Researcher: The target is a YlxR family protein from an Armatimonadota bacterium, possibly just one domain of it: MKIRFCICRRHFAKKKKISPSKEMAKTPIRTCIGCREMSDKKTLLRIVRTSHGEVRVDKTGKAAGRGAYLCGDQNCVKAAIKHRKLSRALRCMIPQSVVDEIENMCGANCENC

The starting binder is a nanobody, numbered sequentially rather than by an antibody scheme: QVQLQESGGGLVQAGGSLRLSCAASGRTSSNNAMGWFRQAPGKEREFVAAIAGYNDTTYDADSVKGRFAISRDNAKNTVYLQMNSLKPEDTAVYYCAASRAFPVRPSPSRYDYWGQGTQVTVSS

In silico complex, binder last:
Amino acid sequence: MKIRFCICRRHFAKKKKISPSKEMAKTPIRTCIGCREMSDKKTLLRIVRTSHGEVRVDKTGKAAGRGAYLCGDQNCVKAAIKHRKLSRALRCMIPQSVVDEIENMCGANCENC
Amino acid sequence: QVQLQESGGGLVQAGGSLRLSCAASGRTSSNNAMGWFRQAPGKEREFVAAIAGYNDTTYDADSVKGRFAISRDNAKNTVYLQMNSLKPEDTAVYYCAASRAFPVRPSPSRYDYWGQGTQVTVSS
Repeated sequence: MKIRFCICRRHFAKKKKISPSKEMAKTPIRTCIGCREMSDKKTLLRIVRTSHGEVRVDKTGKAAGRGAYLCGDQNCVKAAIKHRKLSRALRCMIPQSVVDEIENMCGANCENC
Repeated sequence: QVQLQESGGGLVQAGGSLRLSCAASGRTSSNNAMGWFRQAPGKEREFVAAIAGYNDTTYDADSVKGRFAISRDNAKNTVYLQMNSLKPEDTAVYYCAASRAFPVRPSPSRYDYWGQGTQVTVSS
């Protein structure tokens, strides 16, 4: 199938079709809390609040607890933190060390270089 | 600030194989999704294959599934497209692209960096 979104086309057919990311999914679909776009959950960064209350980056995707997903785009990550989208999703404050790790993983590590 | 350079294109007979390379320079990261698009004359640029950032999950368009394989060598900052069982329909300019996000997206508008393209011509 050709790329569903044509740059020159603003209207999409109202058909029983999934989003482009869902059409390509290899695992369950999750939504980025920043931009609300759906993607294969394996390709999203998961932040978890464990049953013991610890908040961390969940690199395996298997940690038990309440999770939230991010696509890694710098603007999405910054907005999610600034507007408390991540805190709201996990229902807790996000430690600064976790914020720093997330921003580093999203390619912001050389922004000041 | 990110530069992508494709290589490995050329003329090949139907049924043949070719490997494209995309070398990245500048501030690329293994966490960025990278991929290949192609554009034949008179057609829109279409998704071919990509590798997600973060966990290196690969995705292929249905038209190339089973024939093309994308891979990444992070030590060399290079992404490869192995193209087997080539058909005349595969004739196009192939473009390497990189995103600032982890997930693969099929839309060209979601990619922030592009190479200049390399011609692949498959003769019958």

Where is the site?

Modeller: It spans target residues E37 to L45, the C71 to D73 loop and the helix carrying M105 and C106. The nanobody approaches mainly through its CDR2 and CDR3 loops. All structures and binding effects here are computed, not observed.

Researcher: Beginning in the binder's CDR2, what do Y54->E and Y59->S do?

Modeller: Predicted affinity decreases sharply, and no reliable pose emerges. Y54 lies against the target's L44, L45 and M105, a greasy patch that probably suits glutamate poorly. Y59 hydrogen-bonds to target D40, which serine may be too short to reach. The start remains the running best.

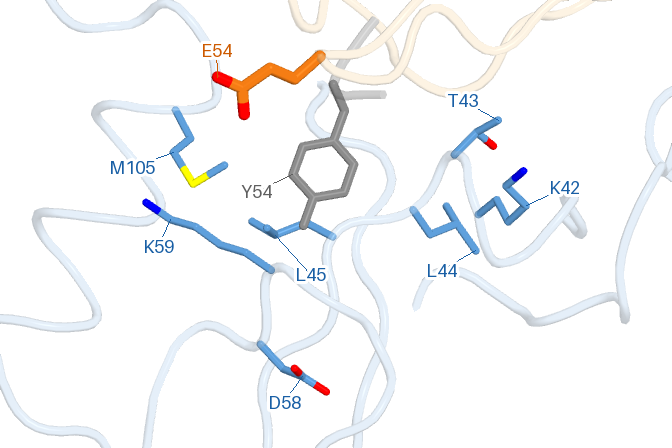
Y54->E overlaid on the earlier pose near target L44, L45 and M105, with the old side chain gray, the new orange and target residues blue. Dashes in these pictures mark polar contacts in a single prediction; a bond that most other predictions lack is treated as absent in the text.

Researcher: What about N31->S in CDR1, with Y54->A and T58->N in CDR2?

Modeller: That design is far inferior by the score and cannot be placed with confidence. Originally, N31 hydrogen-bonds to the target's M105 backbone, and T58's backbone to target K26. Alanine removes Y54's ring, a plausible cause, though the replacements are not separated.

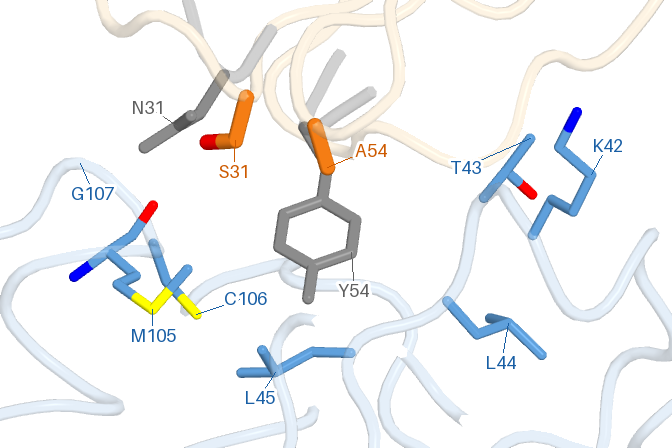
Y54->A and N31->S overlaid on the earlier pose near target L44, L45 and M105.

Researcher: And A101->Y with P108->N, in CDR3?

Modeller: Predicted affinity decreases, and the pose is uncertain. A101 rests against target D73, where tyrosine may lack room. P108 has no lasting contact, but replacing a proline could loosen the loop.

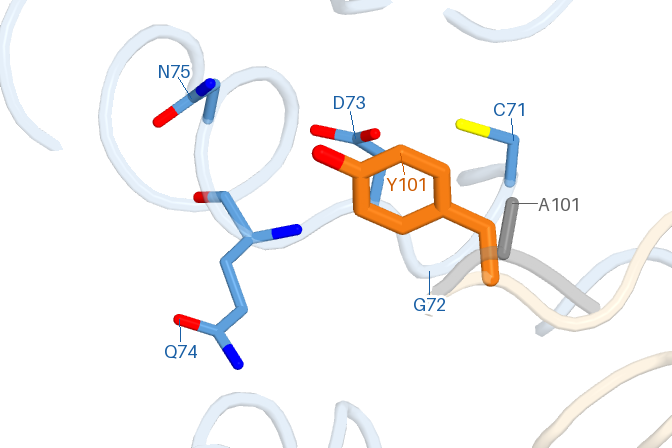
A101->Y overlaid on the earlier pose near target C71, G72 and D73.

Researcher: In the same loop, R100->N and F102->L?

Modeller: By the score, this is much inferior, with no dependable pose. R100 only grazes the target, whereas F102 nestles among target L45, C71, G72, M105 and C106 and forms a backbone hydrogen bond with C71. Leucine is hydrophobic too, but may fill that space less well than a flat ring.

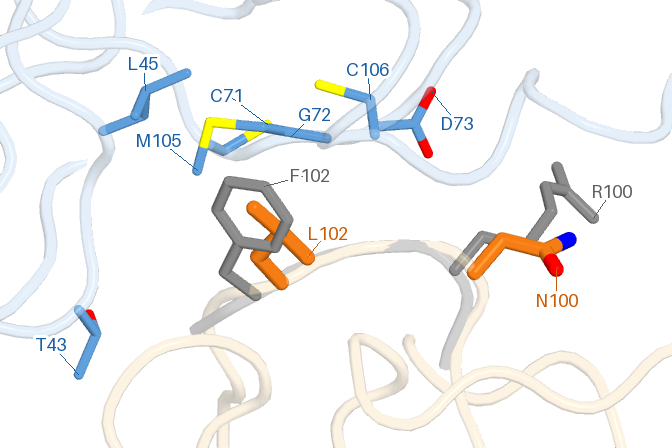
F102->L and R100->N overlaid on the earlier pose near target L45, C71 and D73.

Researcher: How does N55->S in CDR2 fare with P106->Y in CDR3?

Modeller: Predicted affinity increases, and this design becomes the running best. Serine keeps asparagine's hydrogen bond to the target's K42 backbone while giving up the packing against that residue. P106 rests on target P20, but the tyrosine finds no stable partner. The pose shifts, and these contacts do not explain the gain.

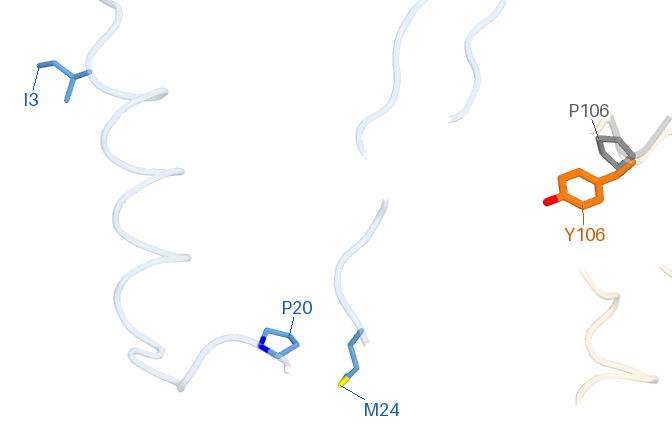
P106->Y near target I3, P20 and M24.

Researcher: From there, Y54->F, S55->T and, in CDR3, R105->Y?

Modeller: The design is far inferior by the score. In a shifted pose, phenylalanine still covers target L45 and M105 but leaves L44, and threonine loses the bond to K42. R105's salt bridge to target E37 and hydrogen bond to S39 both vanish, leaving a neutral tyrosine that merely brushes C71. Any of these losses could contribute.

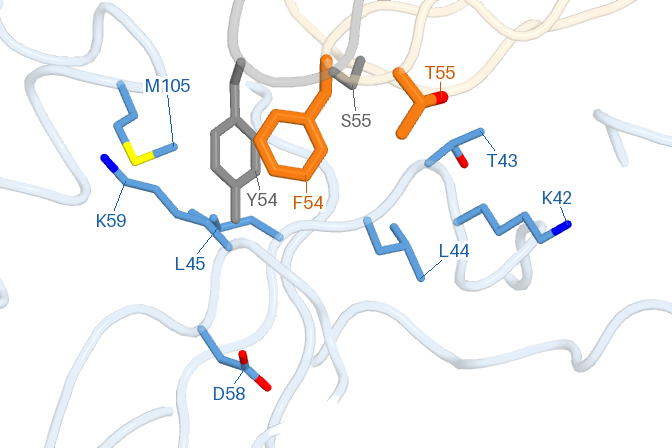
Y54->F and S55->T near target K42, L44, L45 and M105.

Researcher: What happens with S99->I, A101->G and S107->N, all in CDR3?

Modeller: This is superior by the score, so the running best now carries these along with S55 and Y106. Positions 99 and 107 have no persistent contact before or after. Alanine presses against target C71 and D73, whereas glycine only skims them. The pose moves, and in this design binder R100 forms a salt bridge with D73 while Y106 lies against target E23. Glycine's flexibility may let the loop settle, but no replacement can be credited alone.

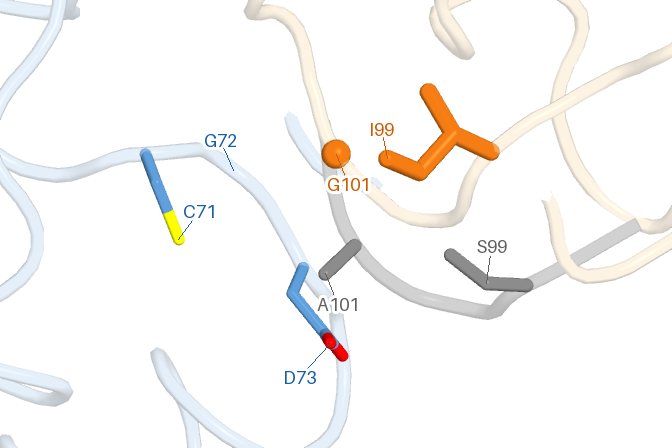
A101->G and S99->I near target C71, G72 and D73.

Researcher: On that design, F102->L with R105->E?

Modeller: Predicted affinity decreases steeply, and no trustworthy pose remains. Leucine again removes the ring beside target L45 and C71. Glutamate puts a negative charge where arginine pairs with target E37 and hydrogen-bonds to S39 and the M38 backbone, so repulsion is plausible.

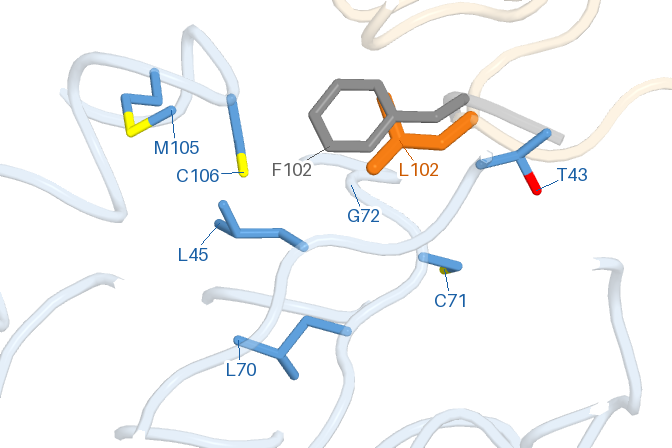
F102->L overlaid on the earlier pose near target L45, C71 and C106.

Researcher: And N31->P, Y54->V and Y59->D, across CDR1 and CDR2?

Modeller: The score rates it far inferior, with its placement unresolved. Proline cannot donate N31's hydrogen bond to the target's M105 backbone, and valine offers L45 and M105 less surface than tyrosine. Aspartate would face the like-charged target D40.

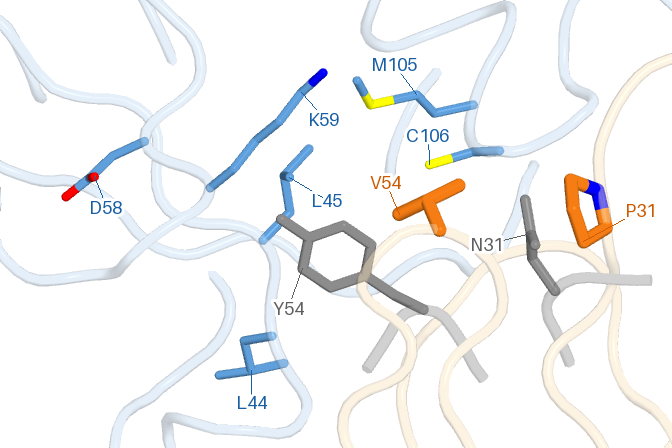
Y54->V and N31->P near target L44, L45 and M105.

Researcher: What of A52->F in CDR2, with G101->S and P103->G in CDR3?

Modeller: There is a large decrease in predicted affinity, and no convincing pose. A52 sits against target T43, where a ring may be too bulky. P103 contacts target S39, T43 and C71, and glycine surrenders both its surface and its rigidity. Serine may also restrict the backbone at 101.

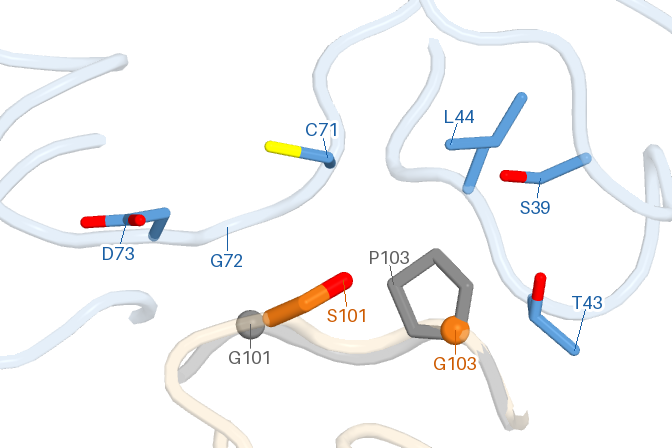
P103->G and G101->S overlaid on the earlier pose near target S39, T43 and C71.

Researcher: Suppose T57->S in CDR2 accompanies Y106->L?

Modeller: That is inferior by the score. Position 57 is marginal either way, grazing target K42. Leucine loses tyrosine's contact with target E23, perhaps because it is shorter and offers nothing polar to an acidic neighbour.

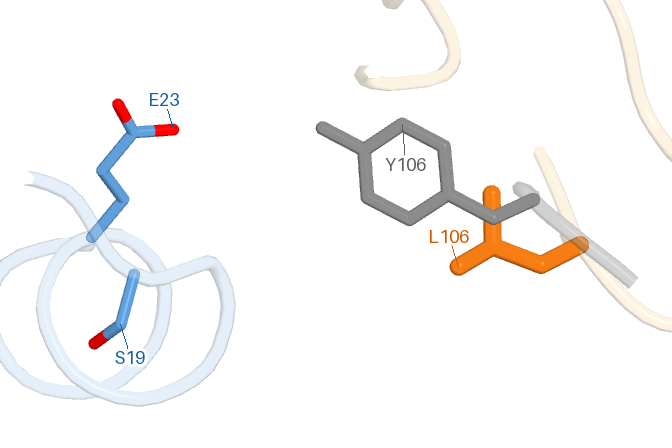
Y106->L near target S19 and E23.

Researcher: How about Y54->F, P103->V and R105->F?

Modeller: Predicted affinity decreases greatly. F54 keeps target L45 and M105 and adds L44, while V103 loses T43. F105 lies against target E37 but cannot make arginine's salt bridge or hydrogen bonds. The shifted pose brings new contacts, including binder R27 with target C110, Y106 with P20 and a backbone bond between R100 and D73, but they apparently do not compensate.

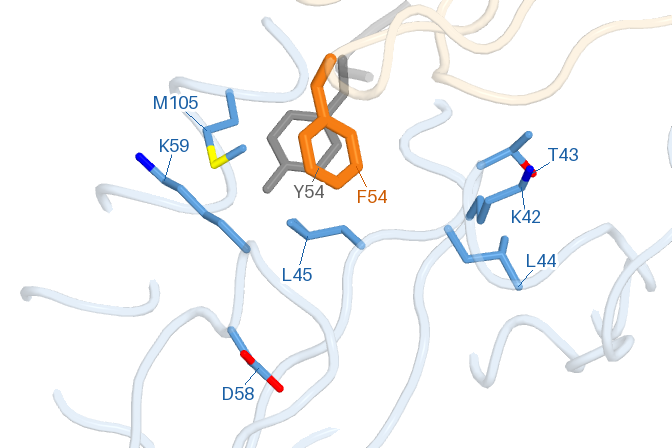
Y54->F near target L44, L45 and M105.

Researcher: Within CDR3, R100->Y, G101->N and P103->Y?

Modeller: It is much inferior by the score and has no well-defined pose. Tyrosine at 100 cannot form the salt bridge to target D73. The larger side chains at 101 and 103 may crowd a loop that runs close to target C71.

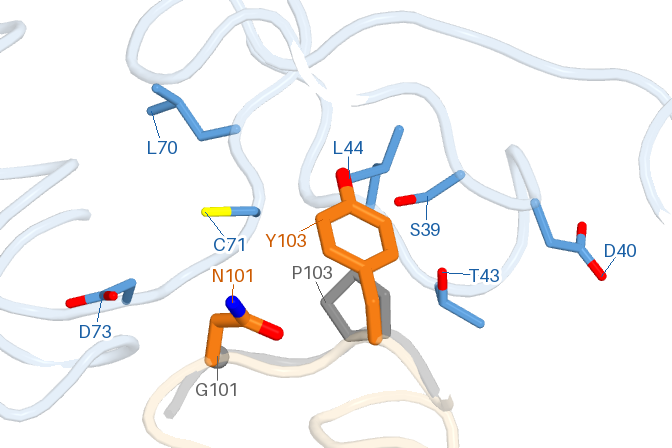
P103->Y and G101->N overlaid on the earlier pose near target S39, T43, C71 and D73.

Researcher: And Y59->T, G101->Q and F102->Y?

Modeller: Predicted affinity again decreases heavily, without a credible pose. Threonine probably cannot reach target D40 as Y59 does, and glutamine adds bulk at 101. Tyrosine keeps the ring at 102 but brings a hydroxyl into largely nonpolar surroundings. Their separate costs are unknown.

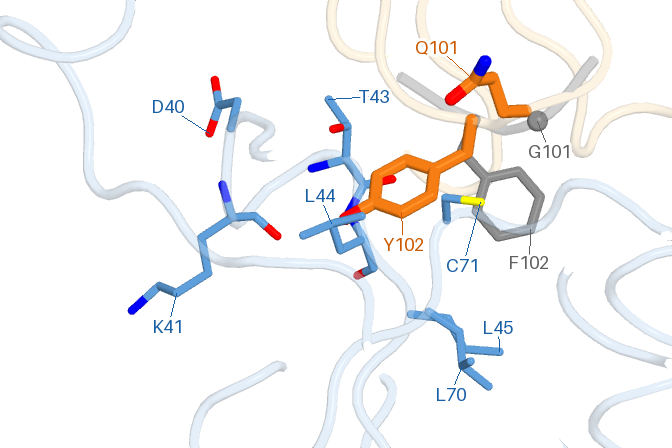
F102->Y and G101->Q overlaid on the earlier pose near target T43, L45 and C71.

Researcher: What does T57->S do when paired with Y106->F?

Modeller: By the score, the design is inferior. The pose shifts and S57 now rests on target K42, but phenylalanine loses E23. Tyrosine's hydroxyl may matter, although the leucine design also carries T57->S, which could contribute to both declines.

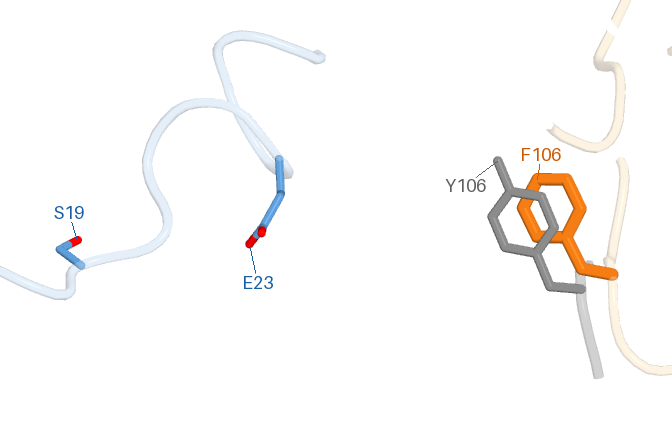
Y106->F near target S19 and E23.

Researcher: What about S29->L and N31->M in CDR1, with Y106->R?

Modeller: Predicted affinity decreases. Leucine loses serine's faint contact with target G107, and methionine trades the hydrogen bond to target M105 for packing. Arginine hardly reaches E23 despite their opposite charges, so charge alone seems a poor substitute for tyrosine's fit.

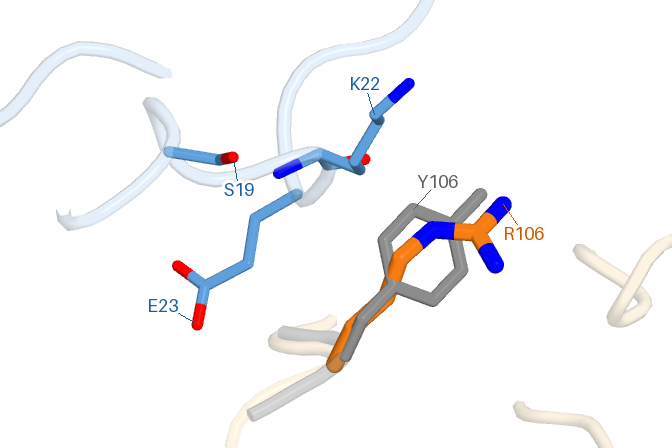
Y106->R near target S19, K22 and E23.

Researcher: And P103->V with D112->E, both in CDR3?

Modeller: This is far inferior by the score. Position 112 makes no regular contact with either side chain. Valine keeps target S39 and C71 but again loses T43. That points to P103, whose ring may also brace the loop, though an indirect effect of D112->E remains possible.

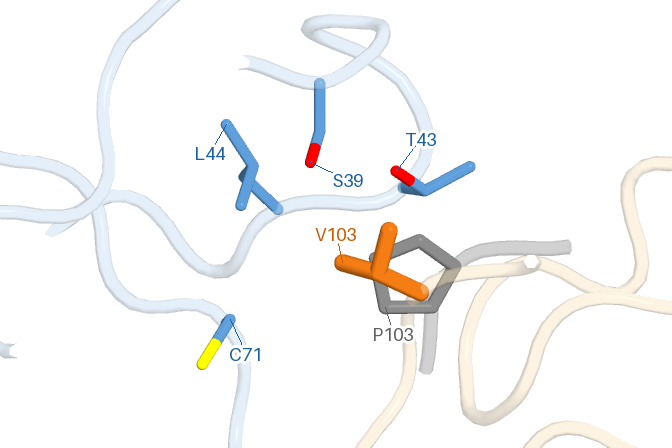
P103->V near target S39, T43 and C71.

Researcher: Which design is best overall?

Modeller: The one carrying N55->S, S99->I, A101->G, P106->Y and S107->N. It is far superior to the start by the score, with a confidently predicted interface: QVQLQESGGGLVQAGGSLRLSCAASGRTSSNNAMGWFRQAPGKEREFVAAIAGYSDTTYDADSVKGRFAISRDNAKNTVYLQMNSLKPEDTAVYYCAAIRGFPVRYNPSRYDYWGQGTQVTVSS

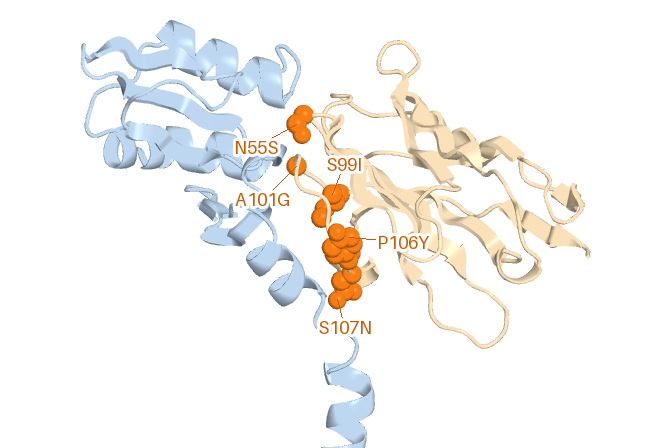
The final complex, with the target pale blue, the binder pale orange and side chains that differ from the start as orange spheres.

Researcher: So what does this target want from a binder?

Modeller: The predictions favor aromatic cover for the target's hydrophobic patch: binder Y54 on L45 and M105, and F102 among L45, C71, G72 and C106. They favor arginines facing its acidic residues, with R105 and R110 at E37 and R100 at D73. Binder N31, S55 and Y59 supply hydrogen bonds to target M105, K42 and D40, while Y106 rests on E23. Close to the target, they favor a small A52, a flexible G101 and a rigid P103.

They disfavor designs that shrink the aromatic rings, remove the arginine at 105, put acids opposite E37 or D40, or add bulk at 52, 101 or 103. Because the replacements come in groups, each single-position preference remains an inference.